Researcher: The target is the DUF1697 domain-containing protein from Fulvivirga.

Target sequence: MKHVCLLRGVNVSGSNKIKMAELREALESEVDLNNIQTYIQSGNIILDSELNKNEVSIKVHQCIKKSFGFDMPVLTLSQDELKAIKSANPYSDSDIKKQYFVFLFSIPEEEQIKKMNALSYPNEEFTITDSVVYYHPKEGYGKAKLSNNAFENKLKVRATARNLNTLETLIKLAQ

Starting minibinder sequence: QLSGNFDDDYYAFMRKEGVSKAEAEEYLDLGYFDDDYDDIRKMTEEEFESTMSFILEEIREELQ

Predicted starting complex, target first:
């Protein structure tokens, strides 16, 4: 079965840098993980395993900690889950360069969702679900007031963001 | 030396490294810099240059 693993926070500071060739080599040494691929440097892993998604997340996390010393959150999704997330995007008609998916590691509390939905961001749109925040910064991500860290802080869950191009590429690679 | 505006700092870095504006724009569109984008904006000049150099090296290795 193919799995897609998303790493949170790789290669964004001087202390969390991992070369993708070394990451692939480390994961290829794991008995239950096969056919390791990565897409760009932002921590997108495609692999085959008979393990379930939670077991894959734990195995990848432990491998990274053993090999690189980093305590790196790992979110594991199937191709079908990625396709479902893409198809449900309420901003799919917006500028394709301004569509983002903030993948959630856990379900936010309803209190935090309600508080965030009450805030006003005139140049940004978002839709919060149990598994992903659909995000459309109308002026582009670089000028936005919100960010992956802002969603994490307000929703009190870990998250990792990807743009539409990455999501579509991961769906293709996970076929 | 950082302006604090990601676009200005990013394009200045890429220009210094010999990357065309069109190539630099393509890297943003492909998603090389989208995860934890807010963290990049809060970096010191040294952290920014170290991170950008690392990512550019990964991009260049991918193209070879």

Modeller: Every structure and binding outcome here is a computational prediction, not a measurement.

Researcher: Would D35->F/D38->E in the binder help or hurt the interaction?

Modeller: Neither, really, as predicted, so the starting design remains the current lead. Binder loop residue D35 hydrogen-bonds to target T160 and the A161 backbone and forms a salt bridge with R162. Phenylalanine trades these for contact with target V12, while E38 in helix 3 only grazes target S147 and N149. New bonds from binder D36 to target N149 may compensate.

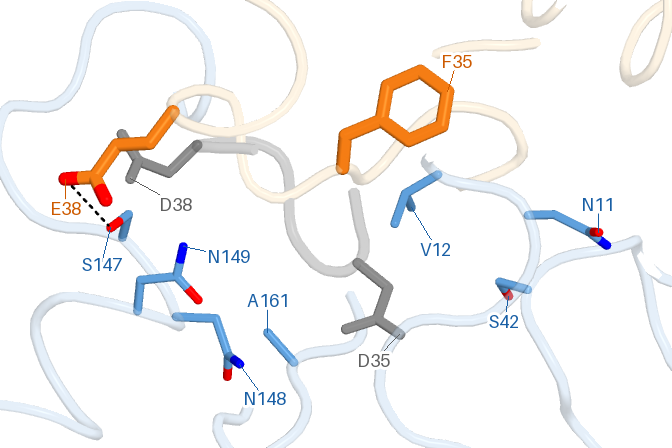
D35->F/D38->E near target V12, S147 and N149, with old side chains gray, new ones orange and target residues blue. Only one of the repeated predictions is pictured each time, with dashes for its possible hydrogen bonds; the text counts only contacts that most of the models share.

Researcher: How does D34->T/Y37->Q fare against the current lead?

Modeller: Far better in the prediction, and both changes carry forward. In the binder loop, T34 keeps the backbone hydrogen bond to target Y141 and nestles among Y100, Y141, A161 and R162. A small, uncharged side chain with a methyl group plausibly suits those aromatic rings better than aspartate. Binder Q37 in helix 3 retains target Y141 but leaves G142. Neither change can take sole credit.

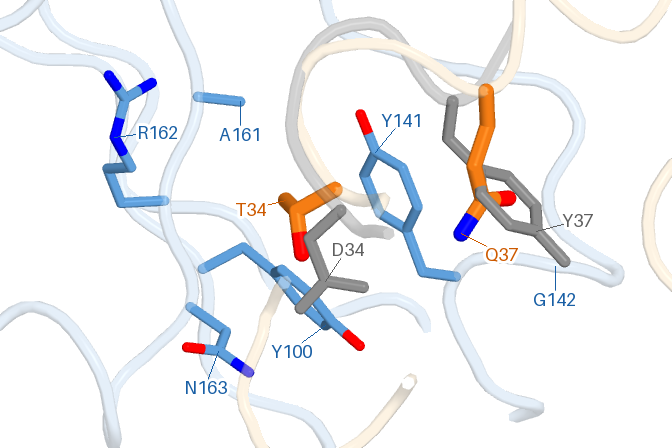
D34->T/Y37->Q with target Y100, Y141, G142, A161 and R162.

Researcher: Is T34->Y/E58->Q predicted to bind more strongly?

Modeller: No, it appears to bind more weakly. Binder Y34 still meets target Y100 and Y141 but loses A161, R162 and the backbone bond, suggesting the ring is too bulky. In helix 4, Q58 gains a hydrogen bond to the target's M20 backbone but gives up the K19 salt bridge.

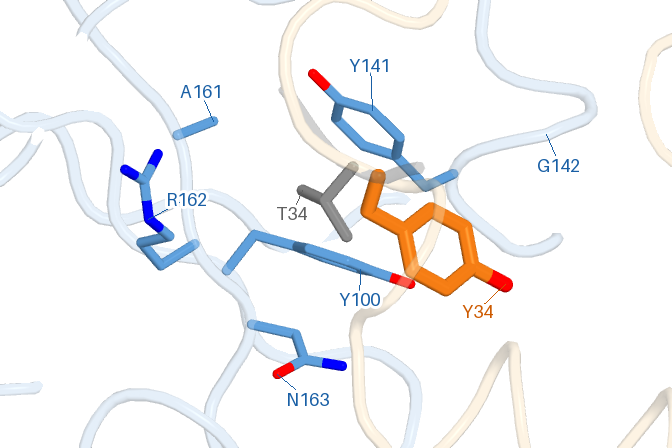
T34->Y with target Y100, Y141, A161 and R162.

Researcher: Would T34->S/D35->N help or hurt?

Modeller: The prediction is about level, so the lead stands. The pose shifts: binder S34 makes little contact, while N35 leaves target T160 and R162 and takes over much of T34's role at Y100, Y141 and A161. A neighbour filling that site may explain the tie.

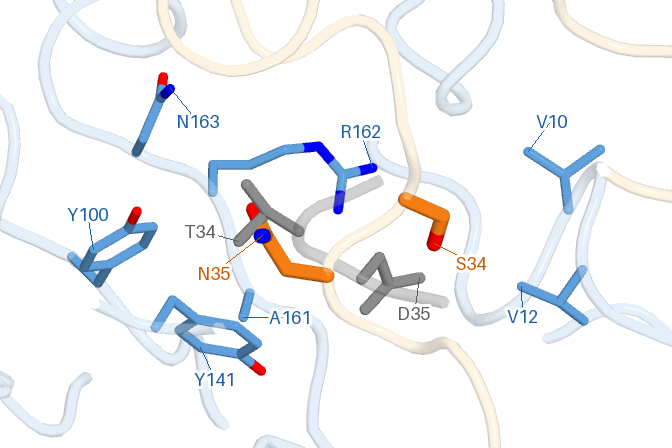
T34->S/D35->N with target V12, Y100, Y141 and A161.

Researcher: How does D35->S/E58->L compare?

Modeller: It is predicted to fare worse. Binder S35 keeps the hydrogen bond to target T160 but loses the G9 and A161 backbone bonds and the R162 salt bridge. Binder L58 lies against target K19 and Q41 with no charge to offer. Either loss of an acid could matter.

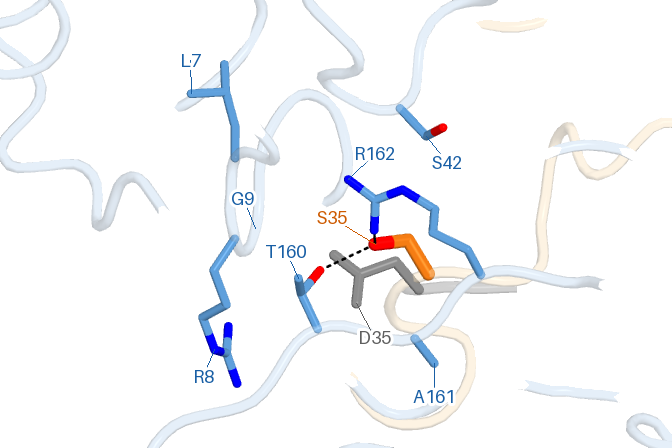
D35->S with target G9, T160, A161 and R162.

Researcher: Is D39->V/M43->I expected to bind more strongly?

Modeller: No, the predicted binding is far weaker, with no reliable placement of the binder. In the lead, D39 in helix 3 pairs with target R8 and hydrogen-bonds to N149, and both it and binder loop residue M43 touch target V12. Valine cannot make those polar links, but the cause remains uncertain.

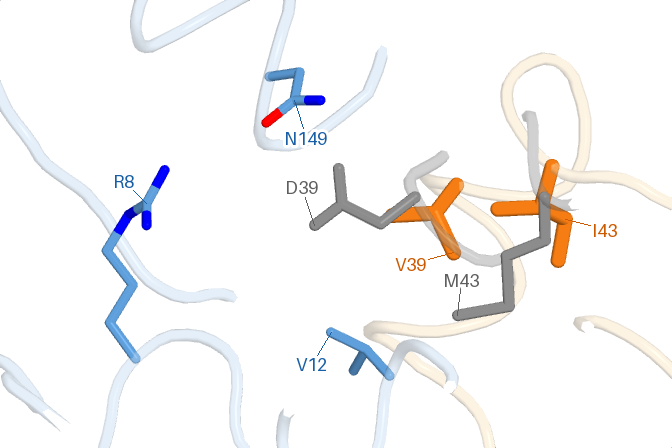
D39->V/M43->I with target R8, V12 and N149.

Researcher: Would G31->I/T51->F help or hurt?

Modeller: Hurt, according to the model. Binder loop residue 31 goes from slight contact to resting on target Q41. In helix 4, F51 exchanges threonine's hydrogen bond to target K17 for contact with N11, V12 and S13. The pose shifts and binder D29 loses its salt bridge to target K97, so the added bulk may displace other contacts.

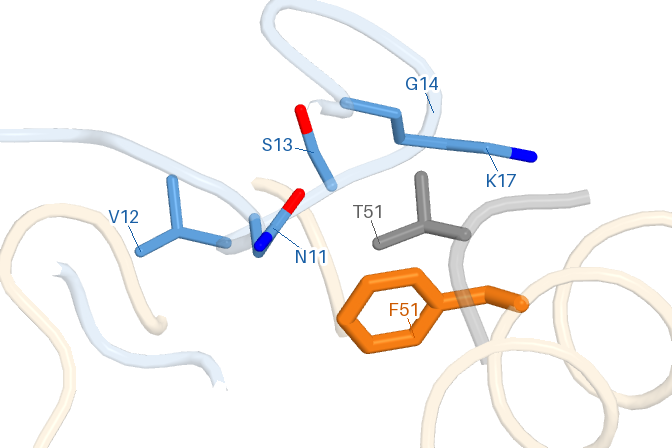
T51->F with target N11, V12, S13 and K17.

Researcher: How does L30->I/D36->T fare?

Modeller: It is predicted to fare far better and becomes the current lead. In binder helix 2, I30 keeps its backbone bonds to target N165 and T166 and adds hydrophobic contact with I40. In the loop, T36 gives up a hydrogen bond to target N11 and sits against G9 and V12. Both branched side chains plausibly fit these nonpolar spots better, though their contributions cannot be separated.

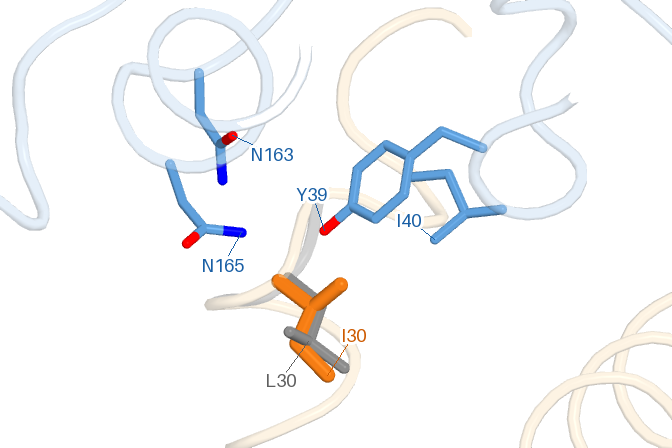
L30->I with target Y39, I40, N163 and N165.

Researcher: Is D7->K/D38->M predicted to bind more strongly?

Modeller: No, it appears to bind far more weakly. Position 7 in binder helix 1 touches target G142 either way. M38 abandons aspartate's hydrogen bonds to target S147 and N149 and moves among Y100, Y135, Y141 and A161. Binder T34 loses its backbone bond, and binder D39 and R41 approach like charges on target E152 and R8. Methionine may be pulling the interface out of register.

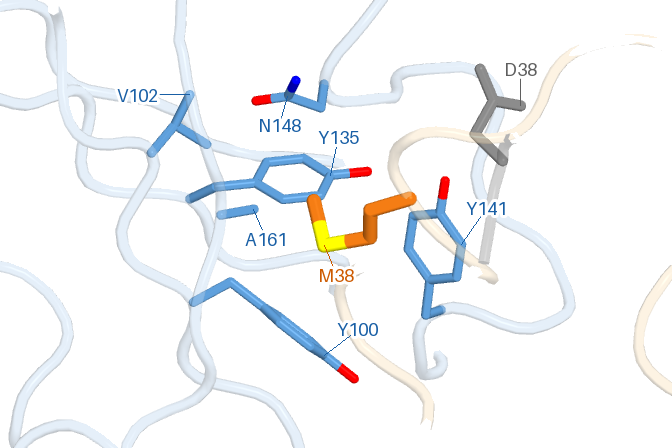
D38->M with target Y100, Y135, Y141 and A161, the old binder laid onto the new pose.

Researcher: Would I30->Y/D35->V help or hurt?

Modeller: Hurt badly, in the prediction. Binder Y30 loses target I40 and the T166 bond. Binder V35 cannot reproduce aspartate's links to target G9, T160, A161 and R162, and only brushes V12 and G142. Losing two anchors together probably explains the drop.

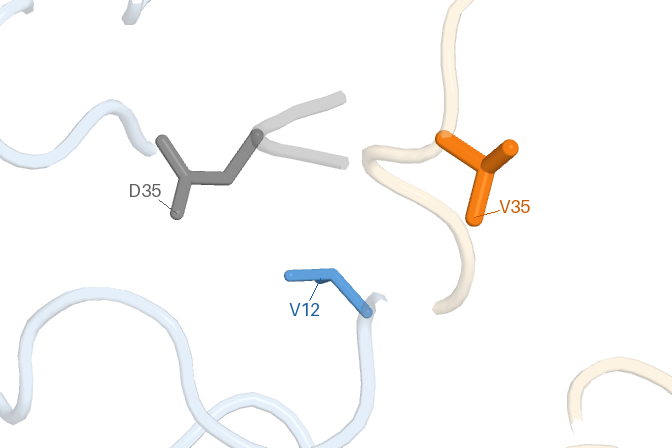
D35->V near target V12, the old binder laid onto the new pose.

Researcher: How does Y32->H/Q37->V compare?

Modeller: Its predicted binding is worse. Binder loop residue H32 retains target I40 and the backbone bond to Q41, but loses packing against Q41 and the S42 bond. Binder V37 touches target Y141 as glutamine does. Histidine may be a less hydrophobic partner for I40, though either change could be responsible.

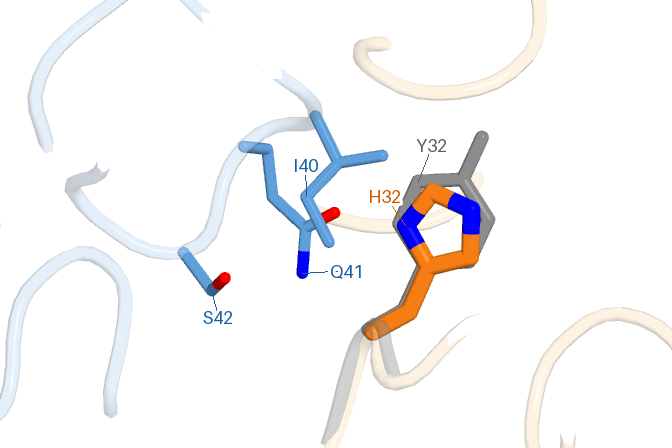
Y32->H with target I40, Q41 and S42.

Researcher: Is D35->F/F54->D expected to bind more strongly?

Modeller: No, it is predicted to be far weaker, and no dependable pose emerges. It removes binder D35's polar network and the F54 ring in helix 4, which lies across target N11, K17, I18 and K19. D35->F is part of a tie in the opening round, which casts suspicion on F54->D, but the background differs.

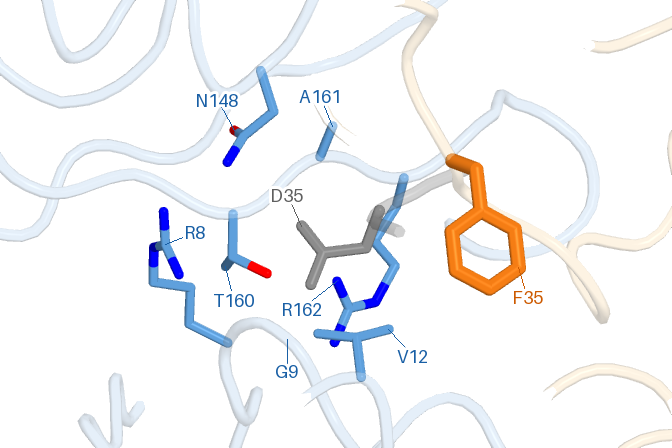
D35->F with target G9, T160, A161 and R162, the variant laid onto the earlier design's pose.

Researcher: Would D39->N/E61->S help or hurt?

Modeller: The model says it hurts greatly. Binder N39 keeps the hydrogen bond to target N149 but leaves V12. In helix 4, S61 loses the salt bridge to target K19 and finds no lasting partner. Binder D35 also loses some contacts. Removing two negative charges may be costly against this lysine- and arginine-bearing surface.

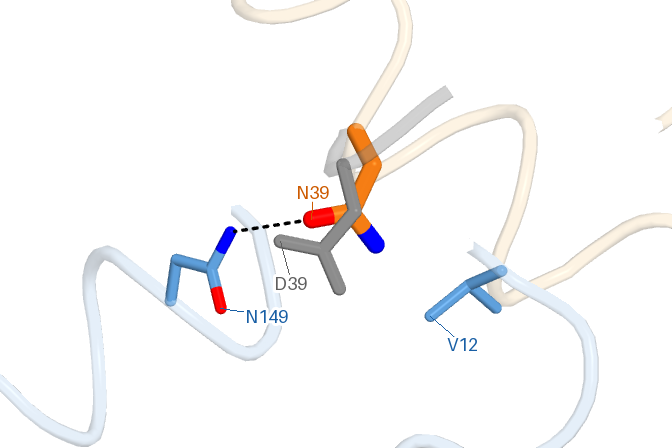
D39->N with target V12 and N149.

Researcher: How does T34->Y/D38->Y fare?

Modeller: Far worse, as modelled. Binder Y34 again loses target A161, R162 and the Y141 backbone bond. Binder Y38 merely skims target S147 and N149, where aspartate makes hydrogen bonds, and binder T36 comes away from target G9 and V12. Two large rings seem hard to accommodate here.

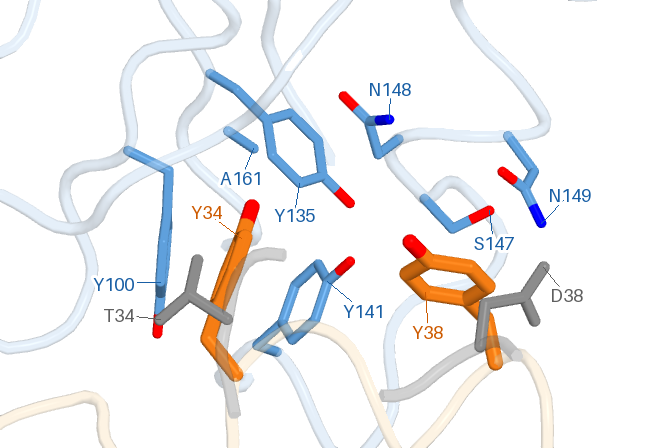
T34->Y/D38->Y with target Y100, Y141, S147 and N149.

Researcher: Is Y32->I/E58->D predicted to bind more strongly?

Modeller: Yes, it appears to, and it becomes the current lead. Binder I32 keeps only the hydrophobic contact with target I40, so tyrosine's backbone bonds seem dispensable. Binder D58 loses the K19 salt bridge but keeps the bond to the target's M20 backbone, adding contact with M20 and a hydrogen bond to Q41. The shorter acid may fit more snugly, though I32 could contribute too.

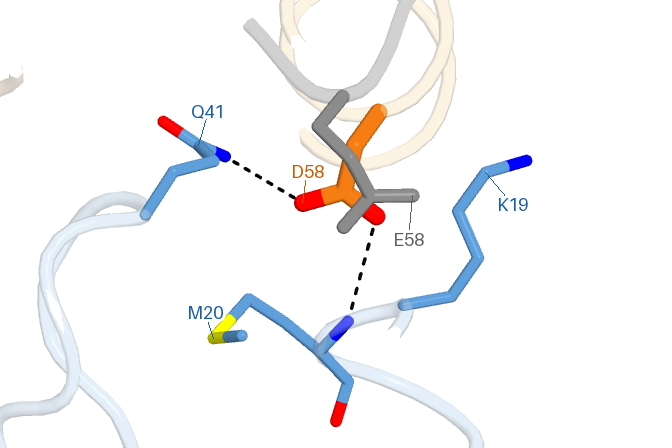
E58->D with target K19, M20 and Q41.

Researcher: Would F54->D/D58->N help or hurt?

Modeller: It is predicted to hurt severely. Binder D54 gains a salt bridge to target K17 but loses N11, I18 and K19. Binder N58 retains only contact with target Q41, without either hydrogen bond. One new charge pair apparently cannot replace broad aromatic packing and those bonds.

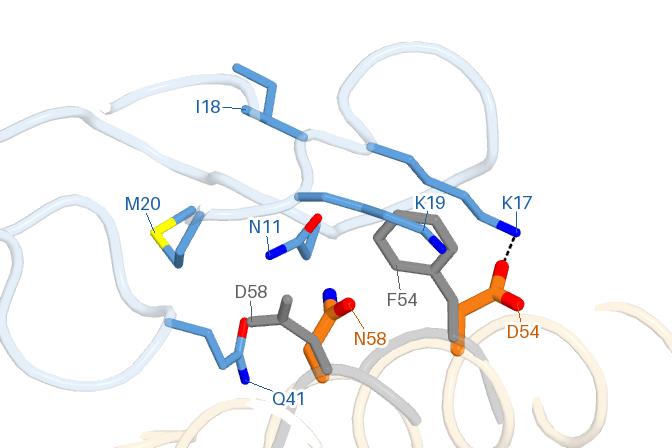
F54->D/D58->N with target N11, K17, I18, K19, M20 and Q41.

Researcher: How does T36->Y/D39->Q compare?

Modeller: It fares worse in the prediction. Binder Y36 keeps target V12 but loses G9. Binder Q39 still touches target V12 and bonds to N149, while binder D38 loses its own N149 bond. These modest differences don't clearly explain the result.

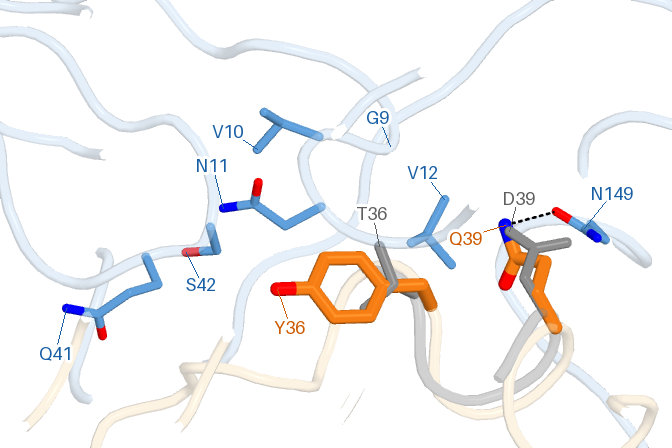
T36->Y/D39->Q with target G9, V12 and N149.

Researcher: Which design is best overall, and what does this target want?

Modeller: The best carries L30->I/Y32->I/D34->T/D36->T/Y37->Q/E58->D. It is predicted to bind far better than the start, with a confidently modelled interface.

Final sequence: QLSGNFDDDYYAFMRKEGVSKAEAEEYLDIGIFTDTQDDIRKMTEEEFESTMSFILEDIREELQ

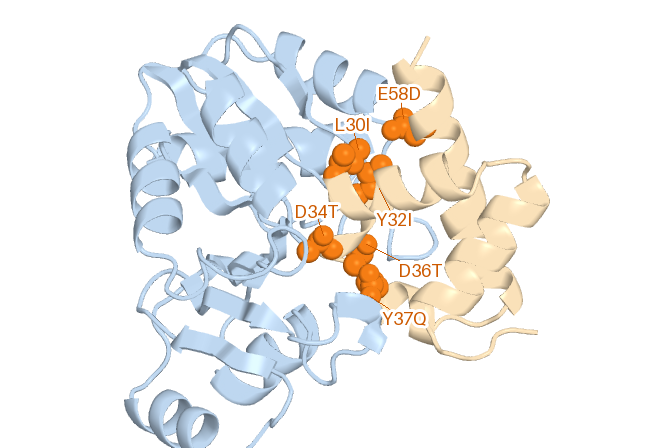
The whole final complex, with the target pale blue, the binder pale orange and side chains that differ from the start as orange spheres.

Modeller: The predictions favor compact, branched side chains on the binder: isoleucines at 30 and 32 against target I40, threonine at 34 by target Y100 and Y141, and threonine at 36 by target G9 and V12. Binder F54 supplies a broad ring over target N11 and K17 to K19.

They also favor binder acids at polar sites: D35 at target T160 and R162, D38 and D39 around target S147 and N149, and D58 at target Q41 and the M20 backbone. Binder D29 pairs with target K97, and binder E57 and E61 with target K19.

They argue against tyrosine at binder positions 30, 34, 36 and 38, aspartate at 54, and neutral replacements at 39 and 58, while losing D35 at best gives a tie. Because the changes come in pairs, each single-position preference remains an inference.